# Side-chain changes in a minibinder for a DUF736 protein

The target was a DUF736 domain-containing protein from Ktedonobacteria.

Target sequence: MIIGNFKKTKKGYEGTIETLLFTAEAVIEPINSRSGKAPDFRVLTAAGREMGVAWKQSSENTGKAYLSVAIEDPSVSLRNCFLHKTDTGDYVLTWNRARRKSKAKSTQPDSGQEF

Starting binder: SMDAEDREFVRQAERLMRRAAYLTGVSSRRLRRWWRRFEADFAPDLSPESQRRLQRIYQEVLREIEAREAS

Co-folded model of the target and the binder:
Amino acid sequence: MIIGNFKKTKKGYEGTIETLLFTAEAVIEPINSRSGKAPDFRVLTAAGREMGVAWKQSSENTGKAYLSVAIEDPSVSLRNCFLHKTDTGDYVLTWNRARRKSKAKSTQPDSGQEF
Amino acid sequence: SMDAEDREFVRQAERLMRRAAYLTGVSSRRLRRWWRRFEADFAPDLSPESQRRLQRIYQEVLREIEAREAS
């Protein structure tokens, strides 16, 4: 389920997040210092409040880069969110069911994939 | 049967809908539109039990929001 649309910027990503509870402008920007398991990005509201974190990942199947995103907000907590580049060059944030060995090509969010 | 990851996903969906009942900014129309998208994307992959549970919660929350809009 698509819950956001983003464009790449100099500082990271900028766009909107839409959940059942809210629609808000959001910025995804790098965290300058990290240790091995620390987040690589933070998710901020337009007002600058932190609402989540993200980690860089690579697809084992395609080698394509994406972000694993955790949304932490007093009213919303979402896991298994993924930011990935579409075929048109824009970025989409998806909320997925937990990854498992199922039949469909739904283990990685990619709106440009064939069925 | 539902595994721990499926239970977490179902809990996230339930929490969103139950929270929507308390927020005056979430209309019955917004909930109906969101539910249509949710069903289209996830219903094929959810167990019949999980689908039935989530649909029951959707109807309960929808009734609560509609009652708020009518008062």
């Amino acid at each position: 389920m698509i819950i956001g649309n983003f464009k790449k910027t100099k500082k990271g990503y900028e766009g909107t997040i839409e959940t059942l509870l809210f629609t808000a402008e959001a910025v995804i920007e790098p965290i300058n210092s990290r240790s091995g398991k620390a987040p690589d990005f933070r998710v901020l509201t337009a007002a600058g409040r932190e609402m989540g974190v993200a980690w860089k990942q690579s697809s084992e199947n395609t080698g394509k880069a994406y972000l694993s995103v955790a949304i932490e907000d007093p009213s919303v907590s979402l896991r298994n969110c993924f930011l990935h580049k579409t075929d048109t060059g824009d970025y989409v944030l998806t909320w997925n069911r937990a990854r498992r060995k199922s039949k469909a090509k739904s283990t990685q969010p990619d709106s440009g994939q064939e069925f | 049967s539902m595994d721990a990851e499926d239970r977490e996903f179902v809990r996230q969906a339930e929490r969103l809908m139950r929270r929507a009942a308390y927020l005056t900014g979430v209309s019955s129309r917004r909930l109906r539109r969101w539910w249509r998208r949710f069903e289209a994307d996830f219903a094929p992959d959810l167990s019949p039990e999980s689908q039935r549970r989530l649909q029951r919660i959707y109807q309960e929350v929808l009734r609560e929001i509609e009652a708020r809009e009518a008062s």

All structures and binding outcomes here were computed, and none was tested by experiment.

## The helices and their connecting loop

The first candidate was D6E+R19A+L23N. Binder D6 had formed a salt bridge with target R97, while binder R19 and L23 lay against target L21. The predicted call was no real difference, so the starting design remained the current lead. E6 kept the bridge, A19 still touched the leucine, and N23 hydrogen-bonded to its backbone. Two backbone hydrogen bonds disappeared elsewhere, perhaps offsetting any gain.

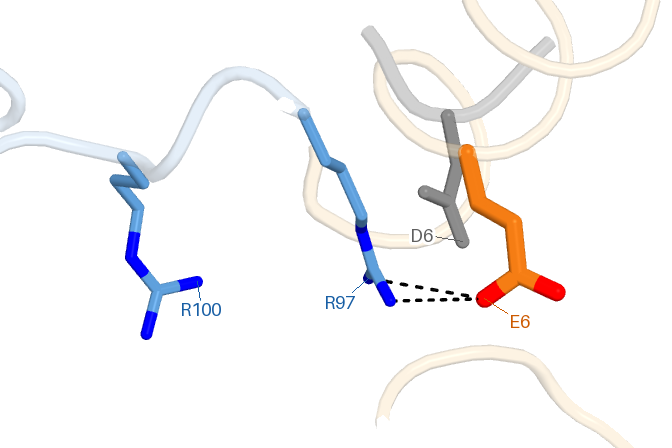
D6E beside target R97 and R100, with the old side chain gray, the new one orange and target residues blue. Each close-up shows one of several predicted models, with close polar atoms joined by dashes; a bond that most other predictions lack is treated as absent in the text.

Next came E5D+D6E+F42N. Binder E5 had grazed target A98 and R99, D6 paired with R97, and F42 rested against target M1, W95 and N96. Predicted binding dropped sharply. No reliable pose emerged, leaving no contacts to interpret, although removing the aromatic ring was the largest chemical change.

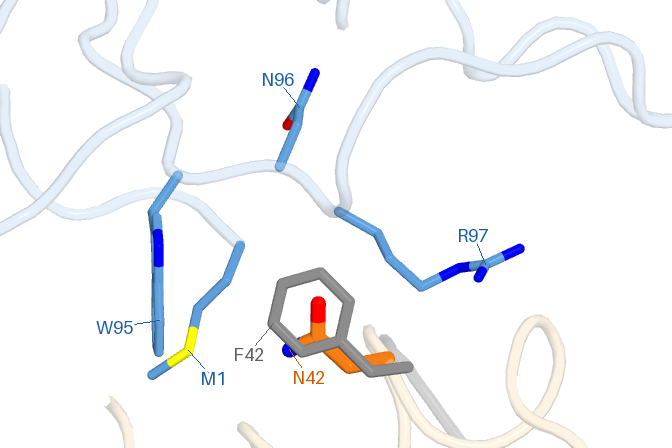
F42N, laid onto the earlier design's pose, with target M1, W95, N96 and R97.

R19A+F42N shortened the binder arginine beside target L21 and again replaced the ring beside target W95. Against the current lead, it was predicted to bind far more weakly. Its placement was also uncertain. The shared mutation suggested that F42N was poorly tolerated in these particular sequences, though neither tested it alone.

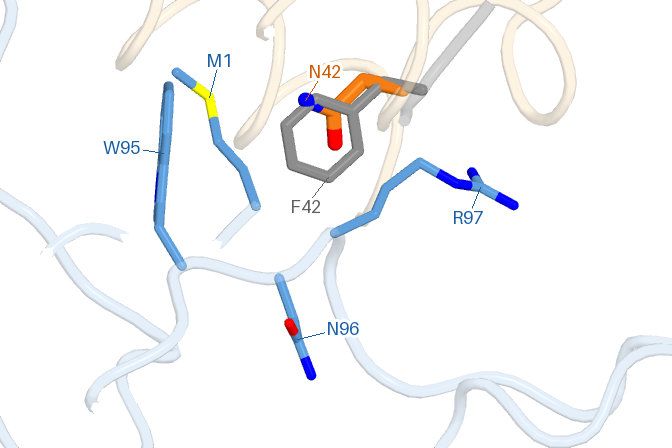
F42N on the earlier design's pose, among target M1, W95, N96 and R97.

In A13M+R30K, binder A13 had only brushed target W95, whereas R30 hydrogen-bonded to target T23 and the backbone of T19, L20 and F22. The predicted call was worse. M13 reached the tryptophan, but K30 kept only the T19 and L20 bonds, and binder Q12 lost its hold on target L78 and R79. Lysine offers fewer hydrogen-bond donors than arginine, and the bulkier methionine may also have nudged helix 1.

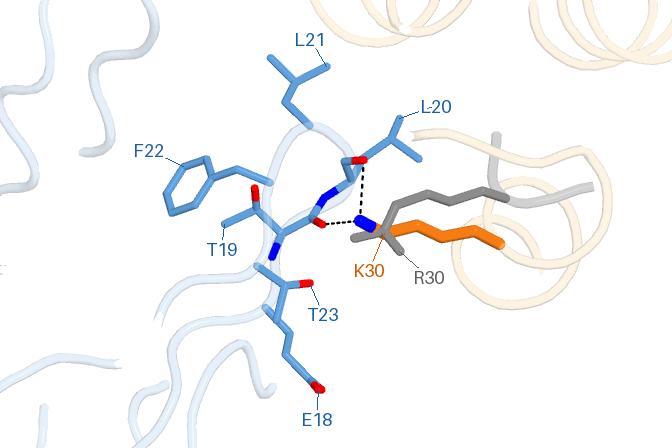
R30K beside target E18, T19, L20, L21, F22 and T23.

E8D+R19A+L23N revisited the two binder residues against target L21 and shortened E8, which had no steady partner. Predicted binding rose, and this candidate became the current lead. D8 formed a salt bridge with target R79, and binder Q12 gained a hydrogen bond to target N80. A19 still met L21, while N23 only skimmed it. Since R19A+L23N had brought no gain alongside D6E, the new bridge was a plausible cause, although retaining D6 may also have mattered.

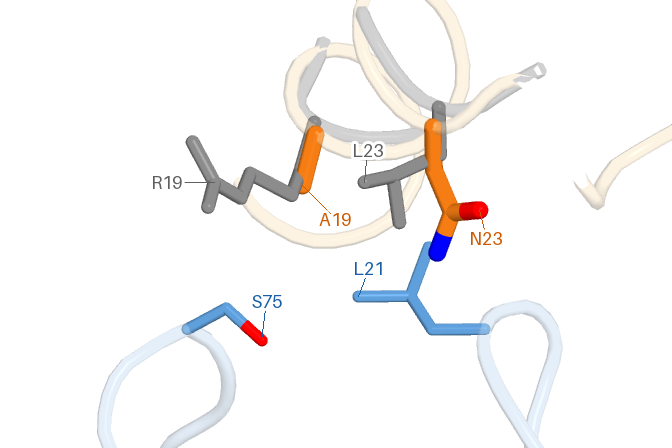
R19A+L23N near target L21 and S75.

## The surface around target W95

F9L+L16I altered two hydrophobic residues of binder helix 1. F9 had contacted target W95, N96 and R97, and L16 had nestled among target L21, V76, L78 and W95. Compared with the current lead, the variant was predicted to bind more weakly. L9 lost N96, I16 exchanged L21 and L78 for L20, and the binder's D8 salt bridge vanished. The smaller L9 and β-branched I16 probably fitted this surface less closely.

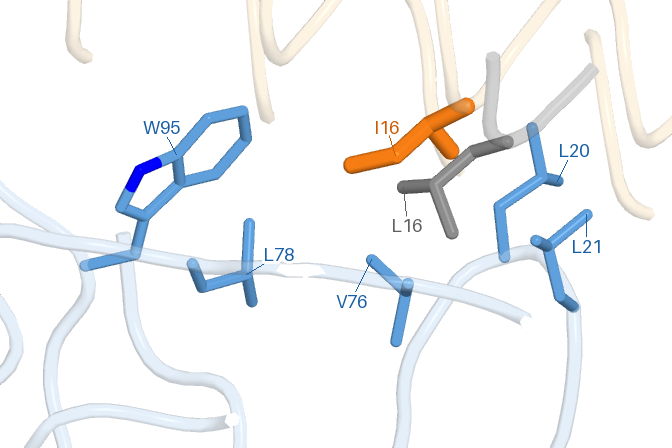
L16I among target L20, L21, V76, L78 and W95.

R37M+F42N changed binder helix 2, where R37 had touched target M1 and bonded to the I2 backbone, and F42 lay against target M1 and N96. The predicted call was better, making this the current lead. M37 kept the M1 contact, N42 hydrogen-bonded to the target's W95 backbone, and binder F9 gained contact with target N80. An amide can satisfy exposed backbone as a phenyl ring cannot. Given its earlier showings, however, F42N apparently depended on context, whether M37 or the mutations already carried forward.

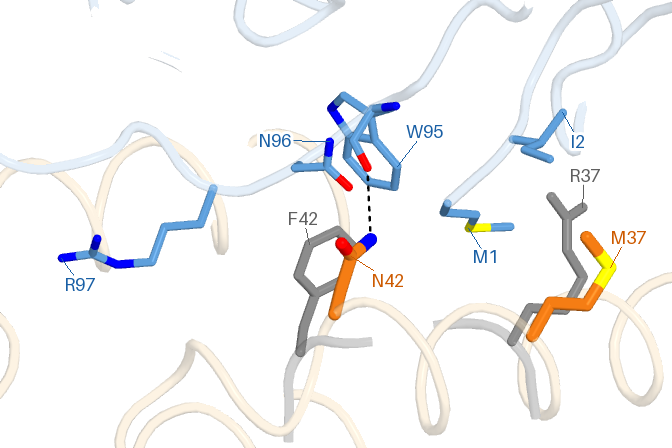
R37M+F42N with target M1, I2, W95, N96 and R97.

Q12V+R15W+D45Y replaced three polar binder residues. Q12 had touched target L78 and hydrogen-bonded to N80, W95 and the R79 backbone. R15 bonded to the target's P74 backbone, and D45 grazed R97. Predicted binding fell steeply. W15 found target L21, S75 and V76, and Y45 reached R97 and R99, but V12 retained only a W95 contact and the D8 bridge broke. The added bulk apparently could not make up for the lost polar network.

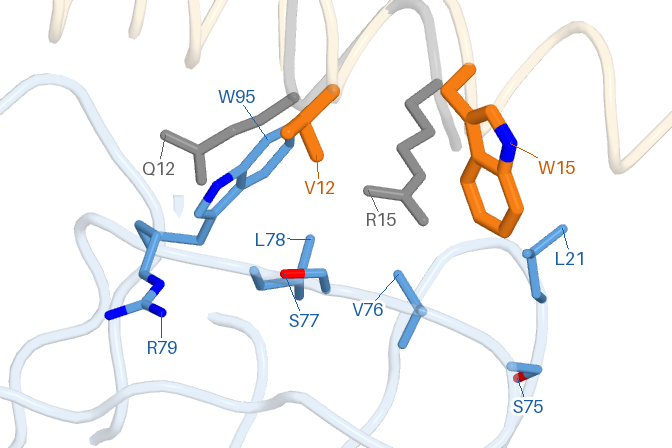
Q12V+R15W with target L21, S75, V76, S77, L78, R79 and W95.

In F9L+N42Q, binder F9 had spanned target N80, W95, N96 and R97, while N42 touched N96 and bonded to the W95 backbone. Beside the current lead, this candidate was expected to bind less tightly. Q42 added a backbone bond to N96, but L9 lost N80 and R97. As in the previous F9L candidate, the D8 bridge disappeared, suggesting that the ring helped position helix 1.

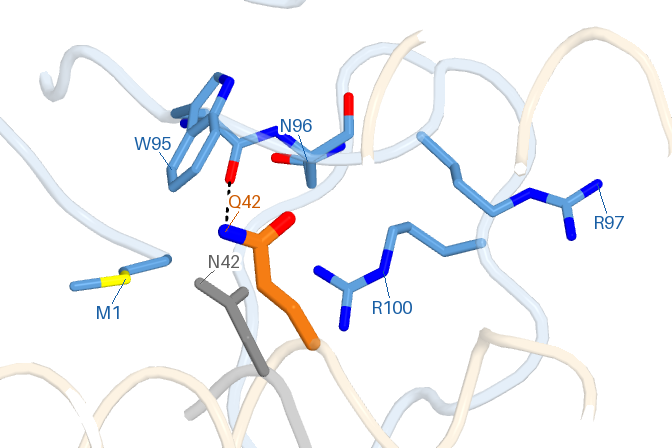
N42Q beside target M1, W95, N96, R97 and R100.

## Target L20, M1 and the polar rim

R30Y+F38L changed binder R30, which had touched target L20 and bonded to the T19 and L20 backbone, and F38, which lay against target M1 and W95. The predicted call was much worse. Y30 stayed against L20 but bonded to target E18 instead, while L38 kept both partners. Losing arginine's grip on the backbone, shrinking the aromatic side chain, or both could have loosened the fit.

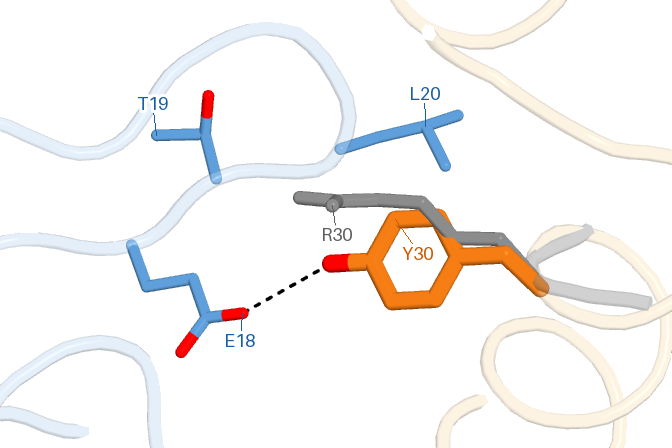
R30Y with target E18, T19 and L20, the old binder laid onto the new pose.

M17Q+N23R+L31H followed. Binder M17 had brushed target L20, L31 sat against it, and N23 in this lead bonded to the target's L21 backbone. Predicted binding dropped heavily. No trustworthy pose was obtained, so the cause remained uncertain, but more polar side chains may have suited the nonpolar L20 poorly.

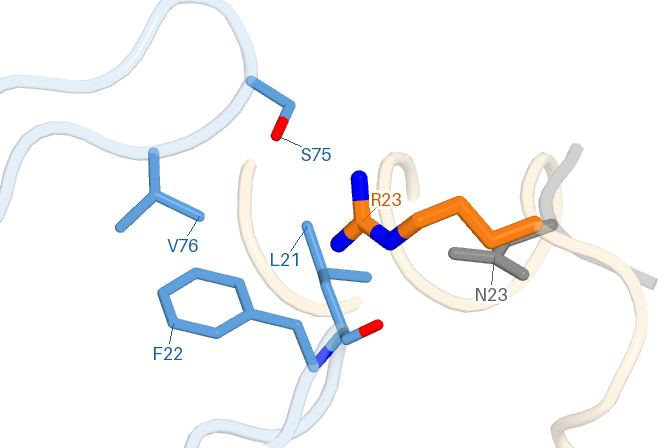
N23R, laid onto the earlier design's pose, near target L21, F22, S75 and V76.

Q12V+D41R again replaced the binder glutamine linking target L78, R79, N80 and W95, along with D41, which touched target M1. Relative to the current lead, it was predicted to bind much more weakly. V12 again contacted only W95, and both the D8 bridge and N42's backbone bond were lost. R41 touched M1 and N96 but approached target R99, so charge repulsion may have compounded the loss of glutamine's hydrogen bonds.

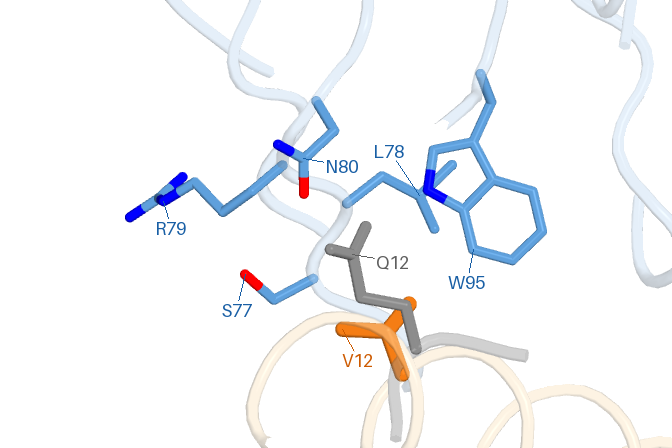
Q12V with target S77, L78, R79, N80 and W95.

In D3Y+D8T+V26M, binder D3 had formed salt bridges with target R97 and R100, D8 paired with R79, and V26 touched target L20 and L21. The predicted call was worse. Y3 had no steady partner, T8 merely grazed N80, and M26 kept only L20. Removing two acids that faced target arginines was a likely cause.

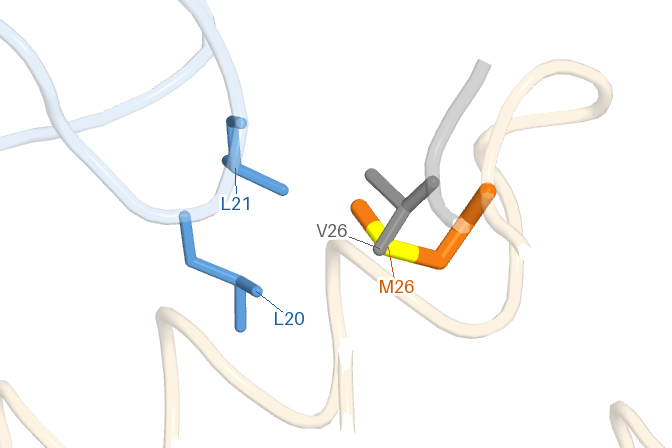
V26M beside target L20 and L21.

## The aromatic contacts and their neighbors

E5L+F9L+F38W altered binder E5, which skimmed target R97 and A98, F9, which spanned N80 and W95 through R97, and F38, beside M1 and W95. Predicted binding plunged. No dependable pose was found. F9L had already accompanied poorer predictions and W38 might have crowded the interface, but their effects could not be separated.

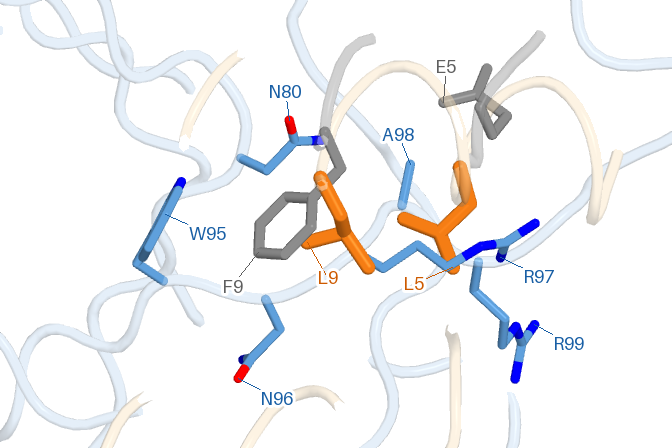
E5L+F9L, laid onto the earlier design's pose, with target N80, W95, N96, R97, A98 and R99.

F38G+D41E removed the binder ring against target M1 and W95 and lengthened the acid touching M1. Set against the current lead, the variant was predicted to bind far less tightly. E41 bonded to the target's M1 and I2 backbone, but G38 scarcely reached M1. The pose shifted, costing helix 1 contacts with target L78 and N80. Glycine probably left a cavity and may have destabilized helix 2.

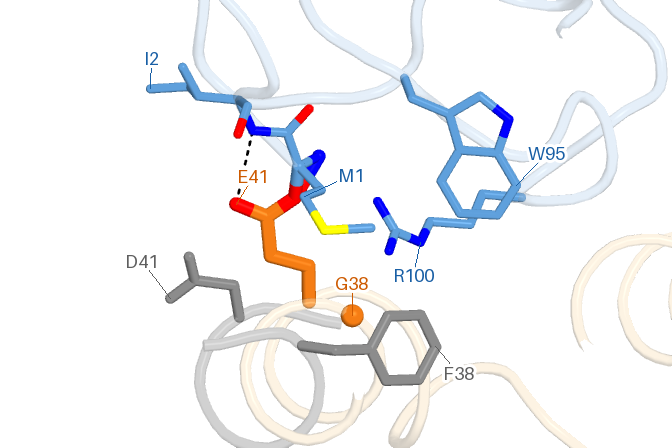
F38G+D41E with target M1, I2, W95 and R100.

In E5V+W34Y, binder E5 had lightly touched target R97 and A98, and W34 had bridged target M1, L20 and W95. The predicted call was worse. V5 made fuller contact with its neighbors, but Y34 lost W95 and binder N42 lost its backbone bond. Tyrosine's single ring was probably too small to span the patch.

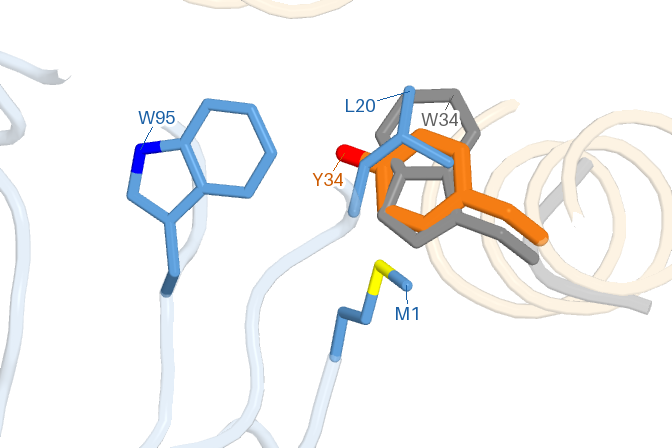
W34Y with target M1, L20 and W95.

## What the target favored

The best design carried E8D+R19A+L23N+R37M+F42N. It was predicted to bind better than the start, with a confidently modelled interface.

Final binder: SMDAEDRDFVRQAERLMRAAAYNTGVSSRRLRRWWRMFEADNAPDLSPESQRRLQRIYQEVLREIEAREAS

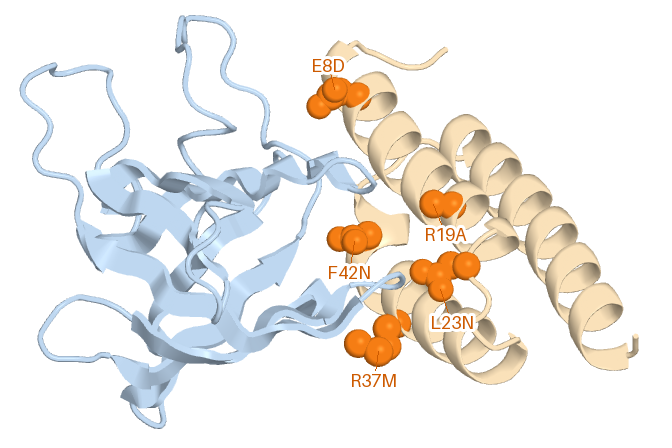
The final complex, with the target pale blue, the binder pale orange and side chains that differ from the start as orange spheres.

Because mutations came in groups, the preferences at single positions remained inferences. The predictions favored a hydrophobic center, with binder F9, W34 and F38 around target W95, L16 against L21, V76 and L78, L31 against L20, and M37 beside M1. Around it, they favored acids at binder positions 3, 6 and 8 facing target R97, R100 and R79, glutamine at 12 linking R79, N80 and W95, and arginine at 30 holding the T19 and L20 backbone. Alanine at 19 and asparagine at 23 were accommodated beside target L21, while asparagine at 42 was favored only alongside the other retained mutations.

The predictions argued against shrinking the binder's aromatic residues, replacing Q12 with valine, changing R30, adding polarity beside target L20, removing the arginine-facing acids, or placing positive charge near target R99.